# Side-chain substitutions in a minibinder for a Nudix hydrolase domain

The target is a Nudix hydrolase domain-containing protein from Actinomycetes.

Target sequence: MEYQLPISVKLVVDYHGRVPLLRNERDEWELPGGKLEPGETPEEGVCREVAEELGLTVASVDIIDSWVYEITPVRHVFVVSYGARYRDAEDLVYSAEHKELGVFGYDEVAALPMPEPYKRTIDRWRRRLG

Starting binder: MKIEEVIKVLKMEEVGVDEDTGKPIWRLKIEASPEDINEVLKNSDGNASIVLDGDSLYIYVRR

Folding the sequences together gives this model.
Amino acid sequence: MEYQLPISVKLVVDYHGRVPLLRNERDEWELPGGKLEPGETPEEGVCREVAEELGLTVASVDIIDSWVYEITPVRHVFVVSYGARYRDAEDLVYSAEHKELGVFGYDEVAALPMPEPYKRTIDRWRRRLG
Amino acid sequence: MKIEEVIKVLKMEEVGVDEDTGKPIWRLKIEASPEDINEVLKNSDGNASIVLDGDSLYIYVRR
């Protein structure tokens, strides 16, 4: 039996040593990103979502991880996470985007109400940056 | 790297022919590293999909 999963692309942005996250309707923090659209490369998709959600222009991303996320027992999505190091002077602009913005130190992430795979991928990005 | 090189390097399995284009379809089982999965995704011009087939997860490439 074949079942095609939608792909969700997520970005860990190291924003001057901190991590921008978005609060969802369940009062949990999540990584910026969203569903990959037809015909879109992962970089195109994640850069589009981050520009919409954080007001940042990200030039390049590095692959971190991938996993299956169960939304419901009958709905799954394949998550691919990427990392970026943002060094430019642009301020975060959380305009009329549909999510709350929080900017956290890496040491704060473990205590956040957030799914464990997101915490894991943030920690992996931190370790890669040194 | 061109997708043809990625298919060869990763030894992706040829599994059929796309009826719309007449070109081969390849797949790679997703127990591979995220890096390998990403190489397929970024080089497929949006023509890759993630498919659960039985107990295994695959990334398919169509031309």
């Amino acid at each position: 039996m074949e079942y095609q999963l939608p792909i969700s692309v997520k970005l860990v942005v190291d924003y001057h040593g901190r991590v921008p996250l978005l609060r969802n309707e369940r009062d949990e923090w999540e990584l910026p990103g969203g569903k990959l659209e037809p015909g879109e490369t992962p970089e195109e998709g994640v850069c589009r979502e981050v520009a919409e959600e954080l007001g940042l222009t990200v030039a390049s991303v590095d692959i971190i991880d991938s996993w299956v996320y169960e939304i419901t027992p009958v709905r799954h999505v394949f998550v691919v996470s990427y990392g970026a190091r943002y060094r430019d002077a642009e301020d975060l602009v959380y305009s009329a985007e549909h999510k709350e913005l929080g900017v956290f130190g890496y040491d704060e992430v473990a205590a956040l109400p957030m799914p464990e795979p997101y915490k894991r991928t943030i920690d992996r990005w931190r370790r890669r940056l040194g | 790297m061109k997708i043809e090189e990625v298919i060869k390097v990763l030894k992706m399995e040829e599994v059929g022919v796309d009826e719309d284009t007449g070109k081969p379809i390849w797949r790679l089982k997703i127990e591979a590293s995220p890096e390998d999965i990403n190489e397929v995704l970024k080089n497929s011009d949006g023509n890759a999909s993630i498919v659960l087939d039985g107990d295994s997860l695959y990334i398919y490439v169509r031309r």

All structures and outcomes here come from computer predictions, not laboratory measurements.

## The second helix and the third and fourth strands

The first step makes N38L and L41I in the binder's second helix. Asn38 lies against target Ile63 and hydrogen-bonds to target Tyr82, while Leu41 touches target Pro42. If these go ahead, the starting design is predicted to remain by far the better binder. The variant cannot be placed reliably on the target. Leucine cannot supply the hydrogen bond, and β-branched isoleucine may suit the helix less well, so either could be responsible.

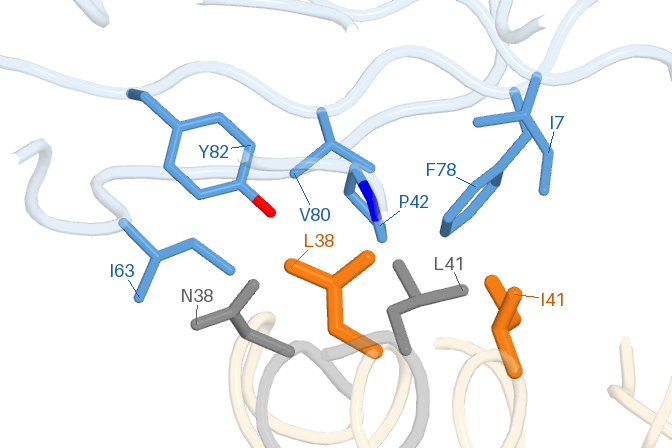
N38L and L41I near target Pro42, Ile63 and Tyr82, with old side chains gray, new ones orange and target residues blue. These views use one predicted model apiece and draw its polar contacts as dashes; some don't hold up in repeat predictions, and the text doesn't count them.

Next come V51S and D53Y in the binder's third strand. Val51 touches target Glu2 and Gln4, and Asp53 sits against the similarly charged Glu2. The pair is expected to leave affinity about the same and is not kept. Ser51 hydrogen-bonds to Glu2 and Tyr53 rests against it, so removing the like charge brings no evident benefit here.

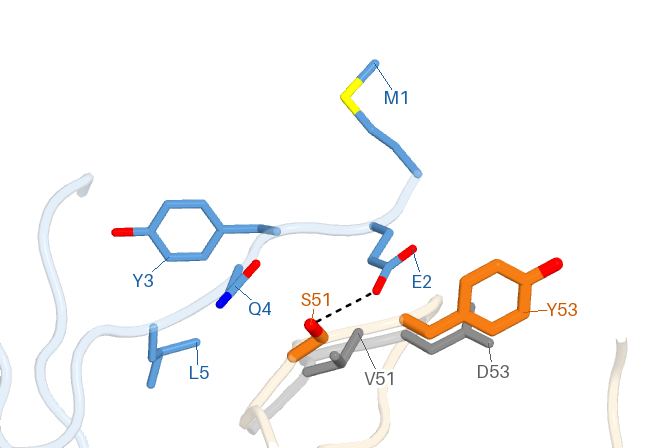
V51S and D53Y beside target Glu2 and Gln4.

L57E and Y60Q alter the binder's fourth strand, where Leu57 contacts target Leu5 and Phe78, and Tyr60 grazes target Glu2. The computed result is weaker binding, with no dependable placement. Putting a carboxylate among hydrophobic side chains is a plausible cause, though Y60Q may contribute.

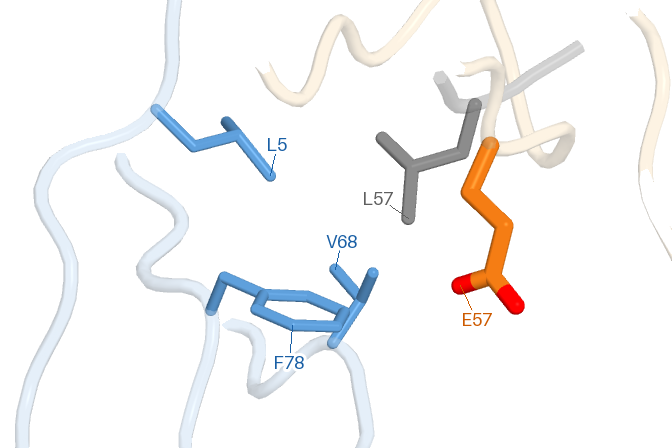
L57E with target Leu5, Val68 and Phe78.

P34R replaces a helix proline resting on target Ile63 and Asp65, and G54W a loop glycine whose backbone hydrogen-bonds to target Met1. Compared with the best design so far, they produce looser predicted binding. The variant's position is uncertain, but either large side chain may crowd a site suited to a small one.

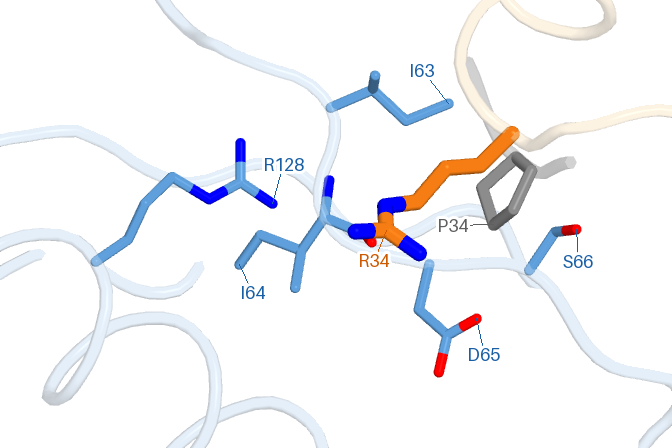
P34R near target Ile63, Asp65, Ser66 and Arg128.

V51A and D53E return to Val51, on target Glu2 and Gln4, and Asp53, beside Glu2. If they are made, the binder is predicted to bind about equally well, and they are set aside. Ala51 retains Gln4, Glu53 just brushes target Met1, and binder Ser49 loses Gln4. These side-chain contacts appear to matter little.

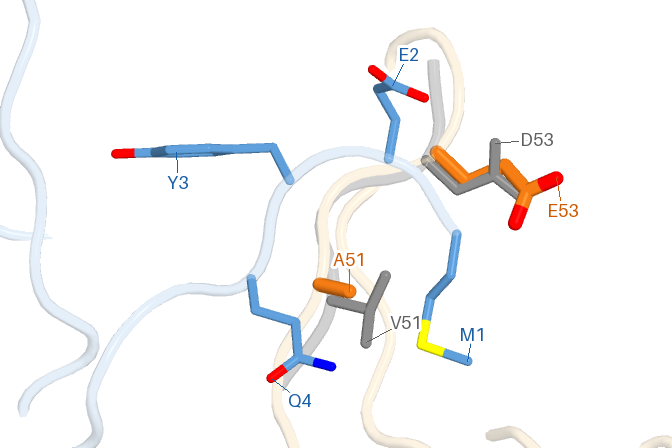
V51A and D53E along target Met1 to Gln4.

E35D shortens a helix residue that skims target Ile63. I50T replaces a strand residue that pairs its backbone with target Leu5 and nestles against Leu5, Ile7 and Phe78. Together they strongly disfavor modelled binding, and no reliable complex emerges. A hydroxyl in that hydrophobic patch is the likelier cause, although E35D is not tested alone.

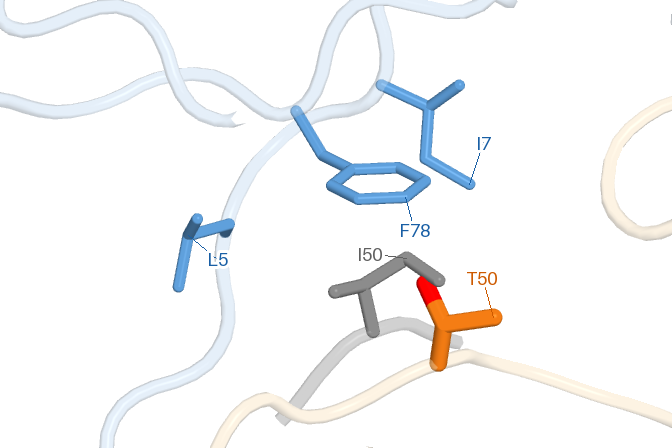
I50T, laid onto the earlier design's pose, with target Leu5, Ile7 and Phe78.

S49L and I50Y change Ser49, which touches target Gln4, and Ile50, on the same Leu5, Ile7 and Phe78 patch. If they go ahead, the best design so far is predicted to stay the better binder. The variant has no trustworthy placement. Tyrosine may be too bulky to let the strands pair, but Leu49 could share the blame.

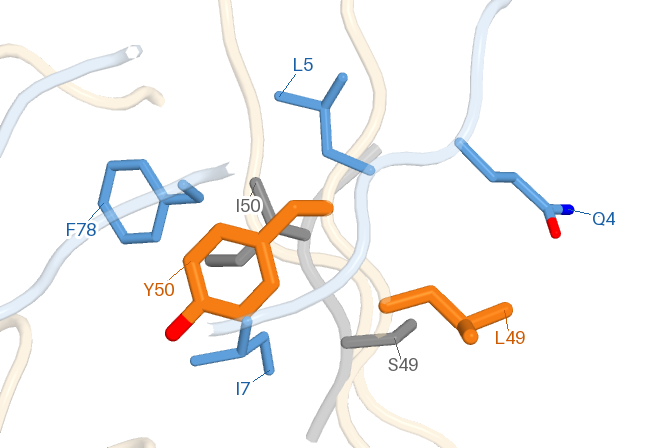
I50Y and S49L with target Gln4, Leu5, Ile7 and Phe78.

The next step combines N38H and L52K. Asn38 touches target Ile63 and hydrogen-bonds to target Tyr82, while Leu52 pairs its backbone with target Tyr3. The substitutions are expected to raise affinity, and both are carried forward. His38 preserves asparagine's contacts, and Lys52 keeps the backbone bond while also lying against Tyr3. Elsewhere, binder Lys42 gains a salt bridge to target Glu43, and binder Leu57 trades target Leu5 for Val68. The added contacts probably help, but neither substitution can be credited alone.

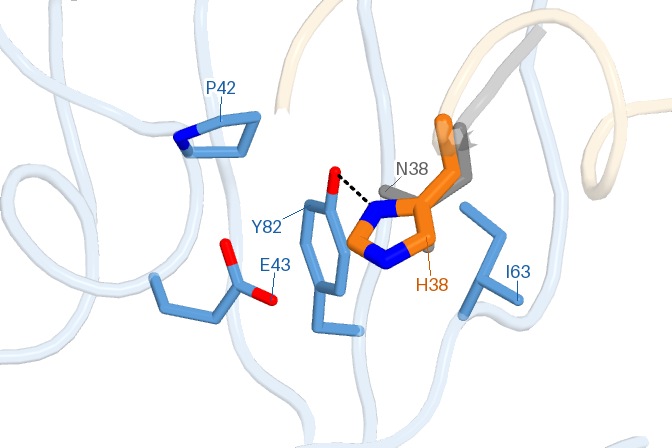
N38H with target Pro42, Glu43, Ile63 and Tyr82.

V51Y and D53V replace Val51 and Asp53, both now against target Glu2. Computed binding is essentially unaltered, so neither is adopted. Tyr51 spreads over target Glu2, Tyr3 and Gln4, Val53 touches Glu2, and binder Leu57 exchanges target Phe78 for Leu5. Extra contact with this largely polar stretch seems to earn little.

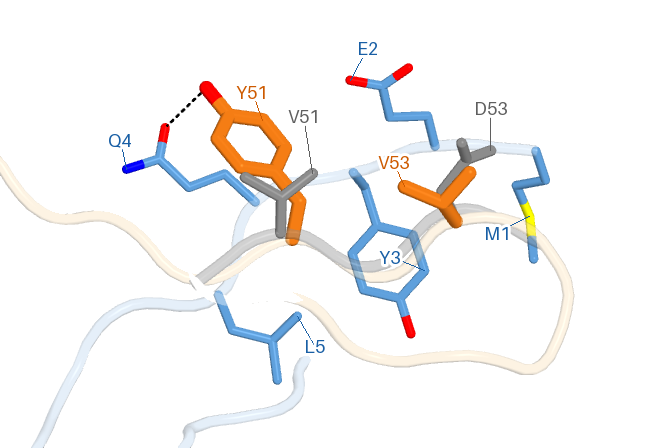
V51Y and D53V along target Met1 to Leu5.

## The helix, its adjoining loop and the hydrophobic patch

V40I changes a binder helix residue with no lasting target contact, and D45N a loop residue that grazes target Gly39. Against the best design so far, they produce roughly equivalent predicted binding and are not retained. Neither new residue holds a contact, which probably explains the indifference.

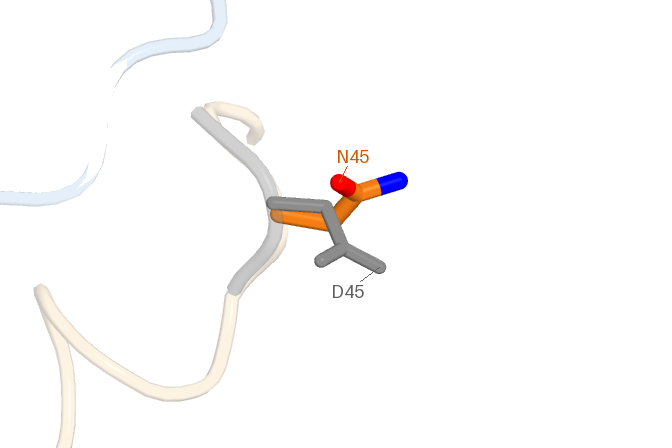
D45N, with no target residue close enough to draw.

P34I and I37V alter Pro34, on target Ile63 and Asp65, and Ile37, on target Phe78. If they are made, the binder is predicted to bind worse. Ile34 adds target Ser66, Val37 still reaches Phe78, and binder Lys52 gains target Leu5, but the salt bridge from binder Lys42 to target Glu43 disappears. The helix may sit differently without its proline or with the shorter valine.

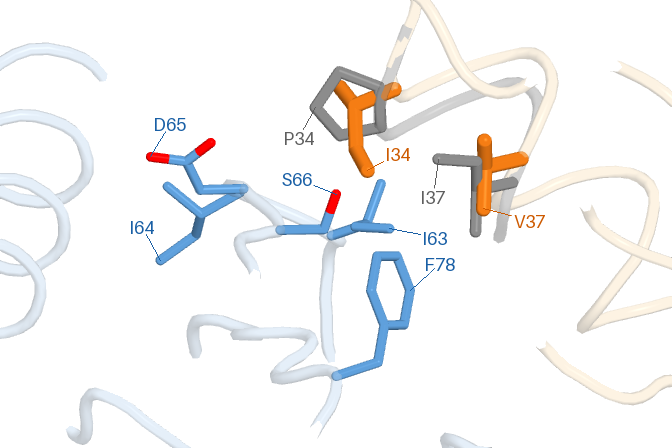
P34I and I37V with target Ile63, Asp65, Ser66 and Phe78.

I50V trims the residue on target Leu5, Ile7 and Phe78, while L57F enlarges the one on target Val68 and Phe78. The pair strongly favors modelled binding and joins the best design so far. Val50 keeps isoleucine's contacts, including the backbone bond. Phe57 leaves Phe78 and spans target Leu5, Val68 and His76. Binder Ile30, Val51 and Lys52 gain target Val68, Gln4 and His76, respectively, while binder Asp53 loosens its contact with Glu2. The ring probably fills the patch more fully, perhaps with room made by valine.

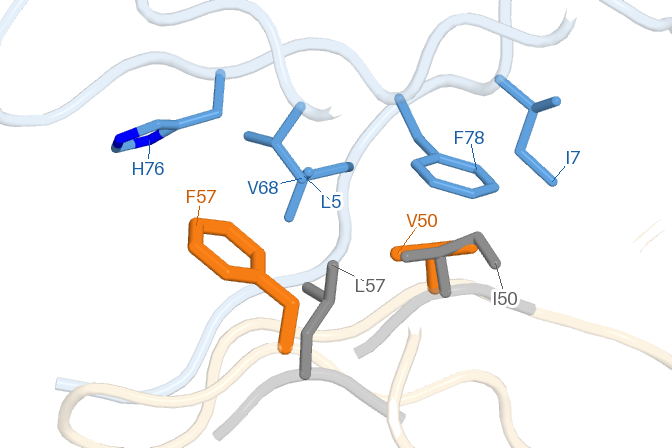
I50V and L57F among target Leu5, Ile7, Val68, His76 and Phe78.

## The periphery and the paired strands

D20E and D45N change binder loops, where Asp20 has no persistent target contact and Asp45 brushes target Gly39. If they go ahead, the best design so far is predicted to be roughly matched, so it stays. Glu20 remains uninvolved and Asn45 still brushes Gly39, suggesting that both positions are peripheral.

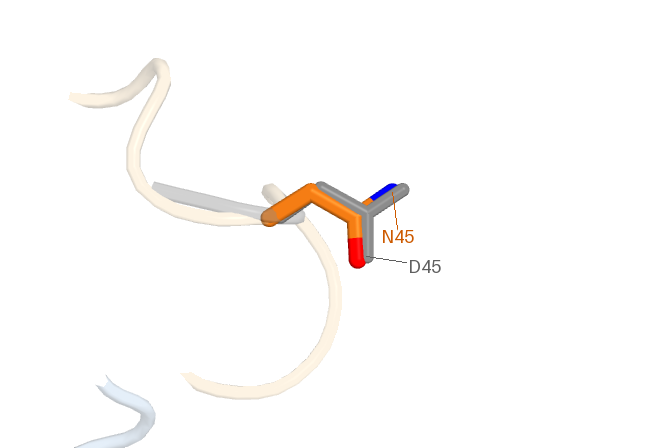
D45N, with no target residue within drawing distance.

V51Y and D53V are tried on this newer background, where Val51 touches target Glu2 and Gln4, and Asp53 lies near Glu2. They are expected to leave affinity intact and are not adopted. Tyr51 contacts target Tyr3 and hydrogen-bonds to Gln4, and Val53 touches Glu2. Binder Ser49 loses Gln4, so contacts may simply be redistributed.

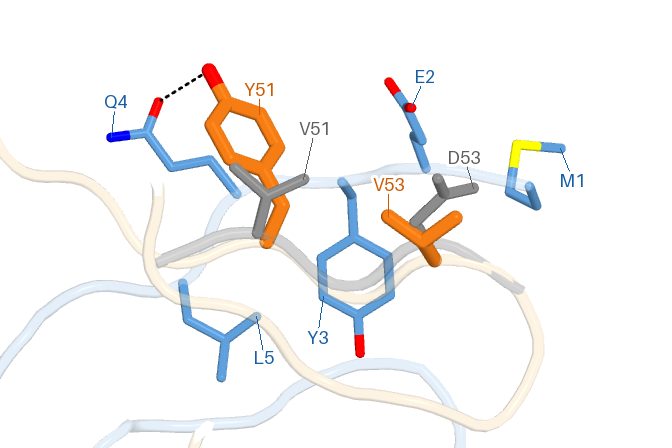
V51Y and D53V beside target Glu2, Tyr3 and Gln4.

V17I, at a binder strand position without lasting target contact, accompanies V51Y, where valine touches target Glu2 and Gln4. Computed binding is about the same, and neither is kept. Ile17 stays uninvolved, while Tyr51 again touches Tyr3 and bonds to Gln4 as Ser49 lets go, apparently an even trade.

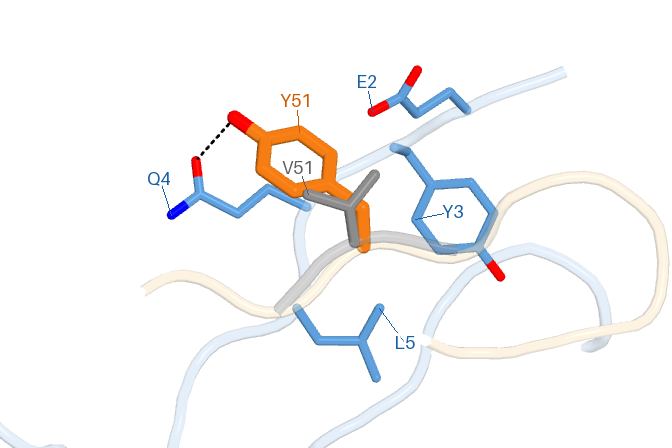
V51Y along target Glu2 to Leu5.

V50I and F57V replace Val50, on target Leu5, Ile7 and Phe78, and Phe57, on target Leu5, Val68 and His76. Compared with the best design so far, they produce much looser predicted binding. Ile50 keeps valine's contacts, but Val57 reaches only Val68. Binder Ile30 and Val51 also lose Val68 and Gln4, respectively. Losing the ring probably leaves the patch underfilled, though its effect is not separated from that of V50I.

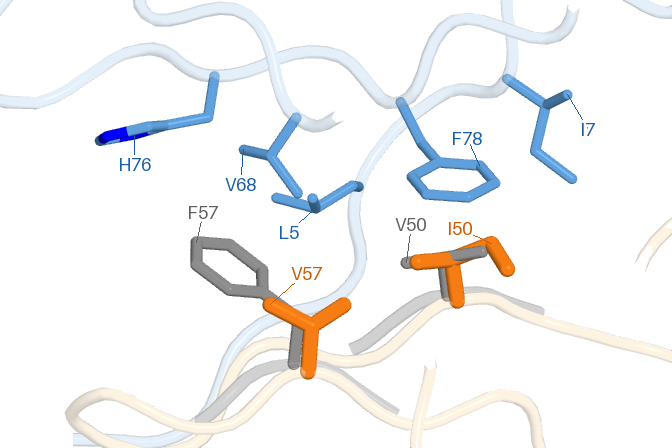
V50I and F57V among target Leu5, Ile7, Val68, His76 and Phe78.

N47R changes a binder loop residue that holds no target contact, and S49E the serine on target Gln4. If they are made, the binder is predicted to bind about as well, and they are left out. Arg47 finds no steady partner and Glu49 keeps Gln4. Binder His38 gains a hydrogen bond to target Glu43, while Val51 loses Gln4. The new charges seem to be tolerated because they lie outside the hydrophobic patch.

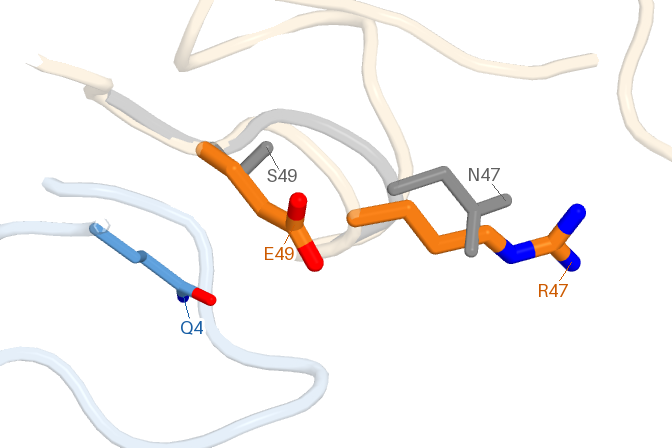
S49E and N47R with target Gln4.

D45N and V51Y replace Asp45, skimming target Gly39, and Val51, on target Glu2 and Gln4. Their influence on modelled binding is about neutral, and neither is retained. Asn45 holds no contact, while Tyr51 touches target Met1 and Tyr3 and hydrogen-bonds to Gln4. Binder Lys52 gains a backbone bond and salt bridge to Glu2, binder Asp53 no longer lies near that charge, and binder His38 bonds to target Glu43. Binder Ser49 and Lys52 lose Gln4 and His76, respectively. The contacts alone do not explain why the gains bring no benefit.

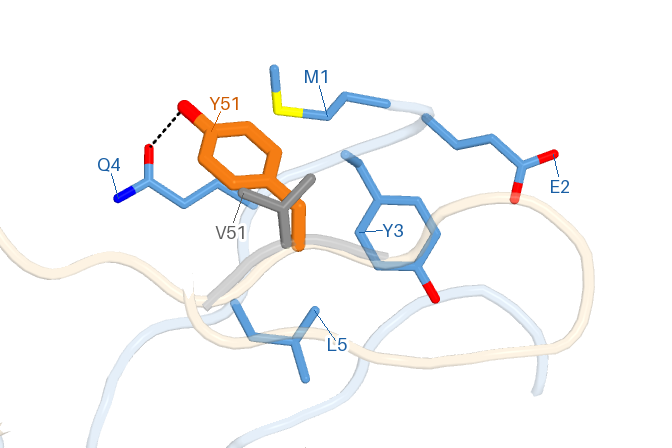
V51Y along target Met1 to Leu5.

## The whole interface

The best design overall carries N38H, I50V, L52K and L57F. It is predicted to bind far better than the starting design, with a confidently modelled interface.

Final binder: MKIEEVIKVLKMEEVGVDEDTGKPIWRLKIEASPEDIHEVLKNSDGNASVVKDGDSFYIYVRR

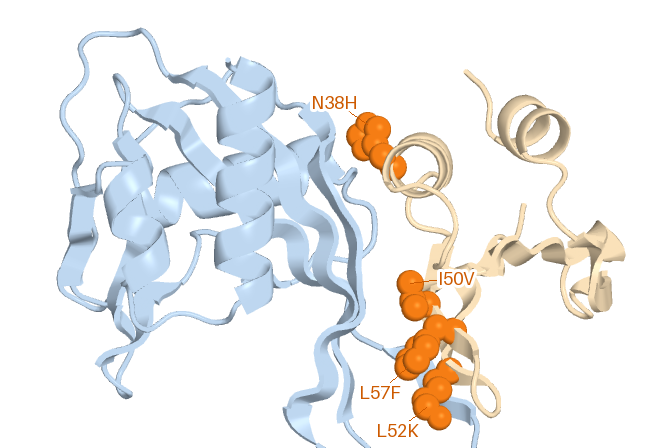
The final complex, with the target pale blue, the binder pale orange and side chains that differ from the start as orange spheres.

The predictions favor a binder that pairs its backbone at positions 50 and 52 with target Leu5 and Tyr3 and covers the hydrophobic surface of target Leu5, Ile7, Val68 and Phe78. The preferred combination is a compact valine at 50 and phenylalanine at 57, supported by binder Ile30 and Ile37. The long side chain of binder Lys52 lies against target Tyr3 and His76.

Along the binder's helix, the predictions favor Pro34 against target Ile63 to Asp65, a hydrogen-bonding residue such as histidine at 38 for target Tyr82, Leu41 on target Pro42, and Lys42 opposite target Glu43. Binder positions 51 and 53 accept varied side chains without predicted gain.

They argue against polar or bulky residues at binder position 50, charged or small ones at 57, leucine at 38, and replacing Pro34 or Gly54 with larger residues. Each of these cautions is an inference from substitutions made in pairs.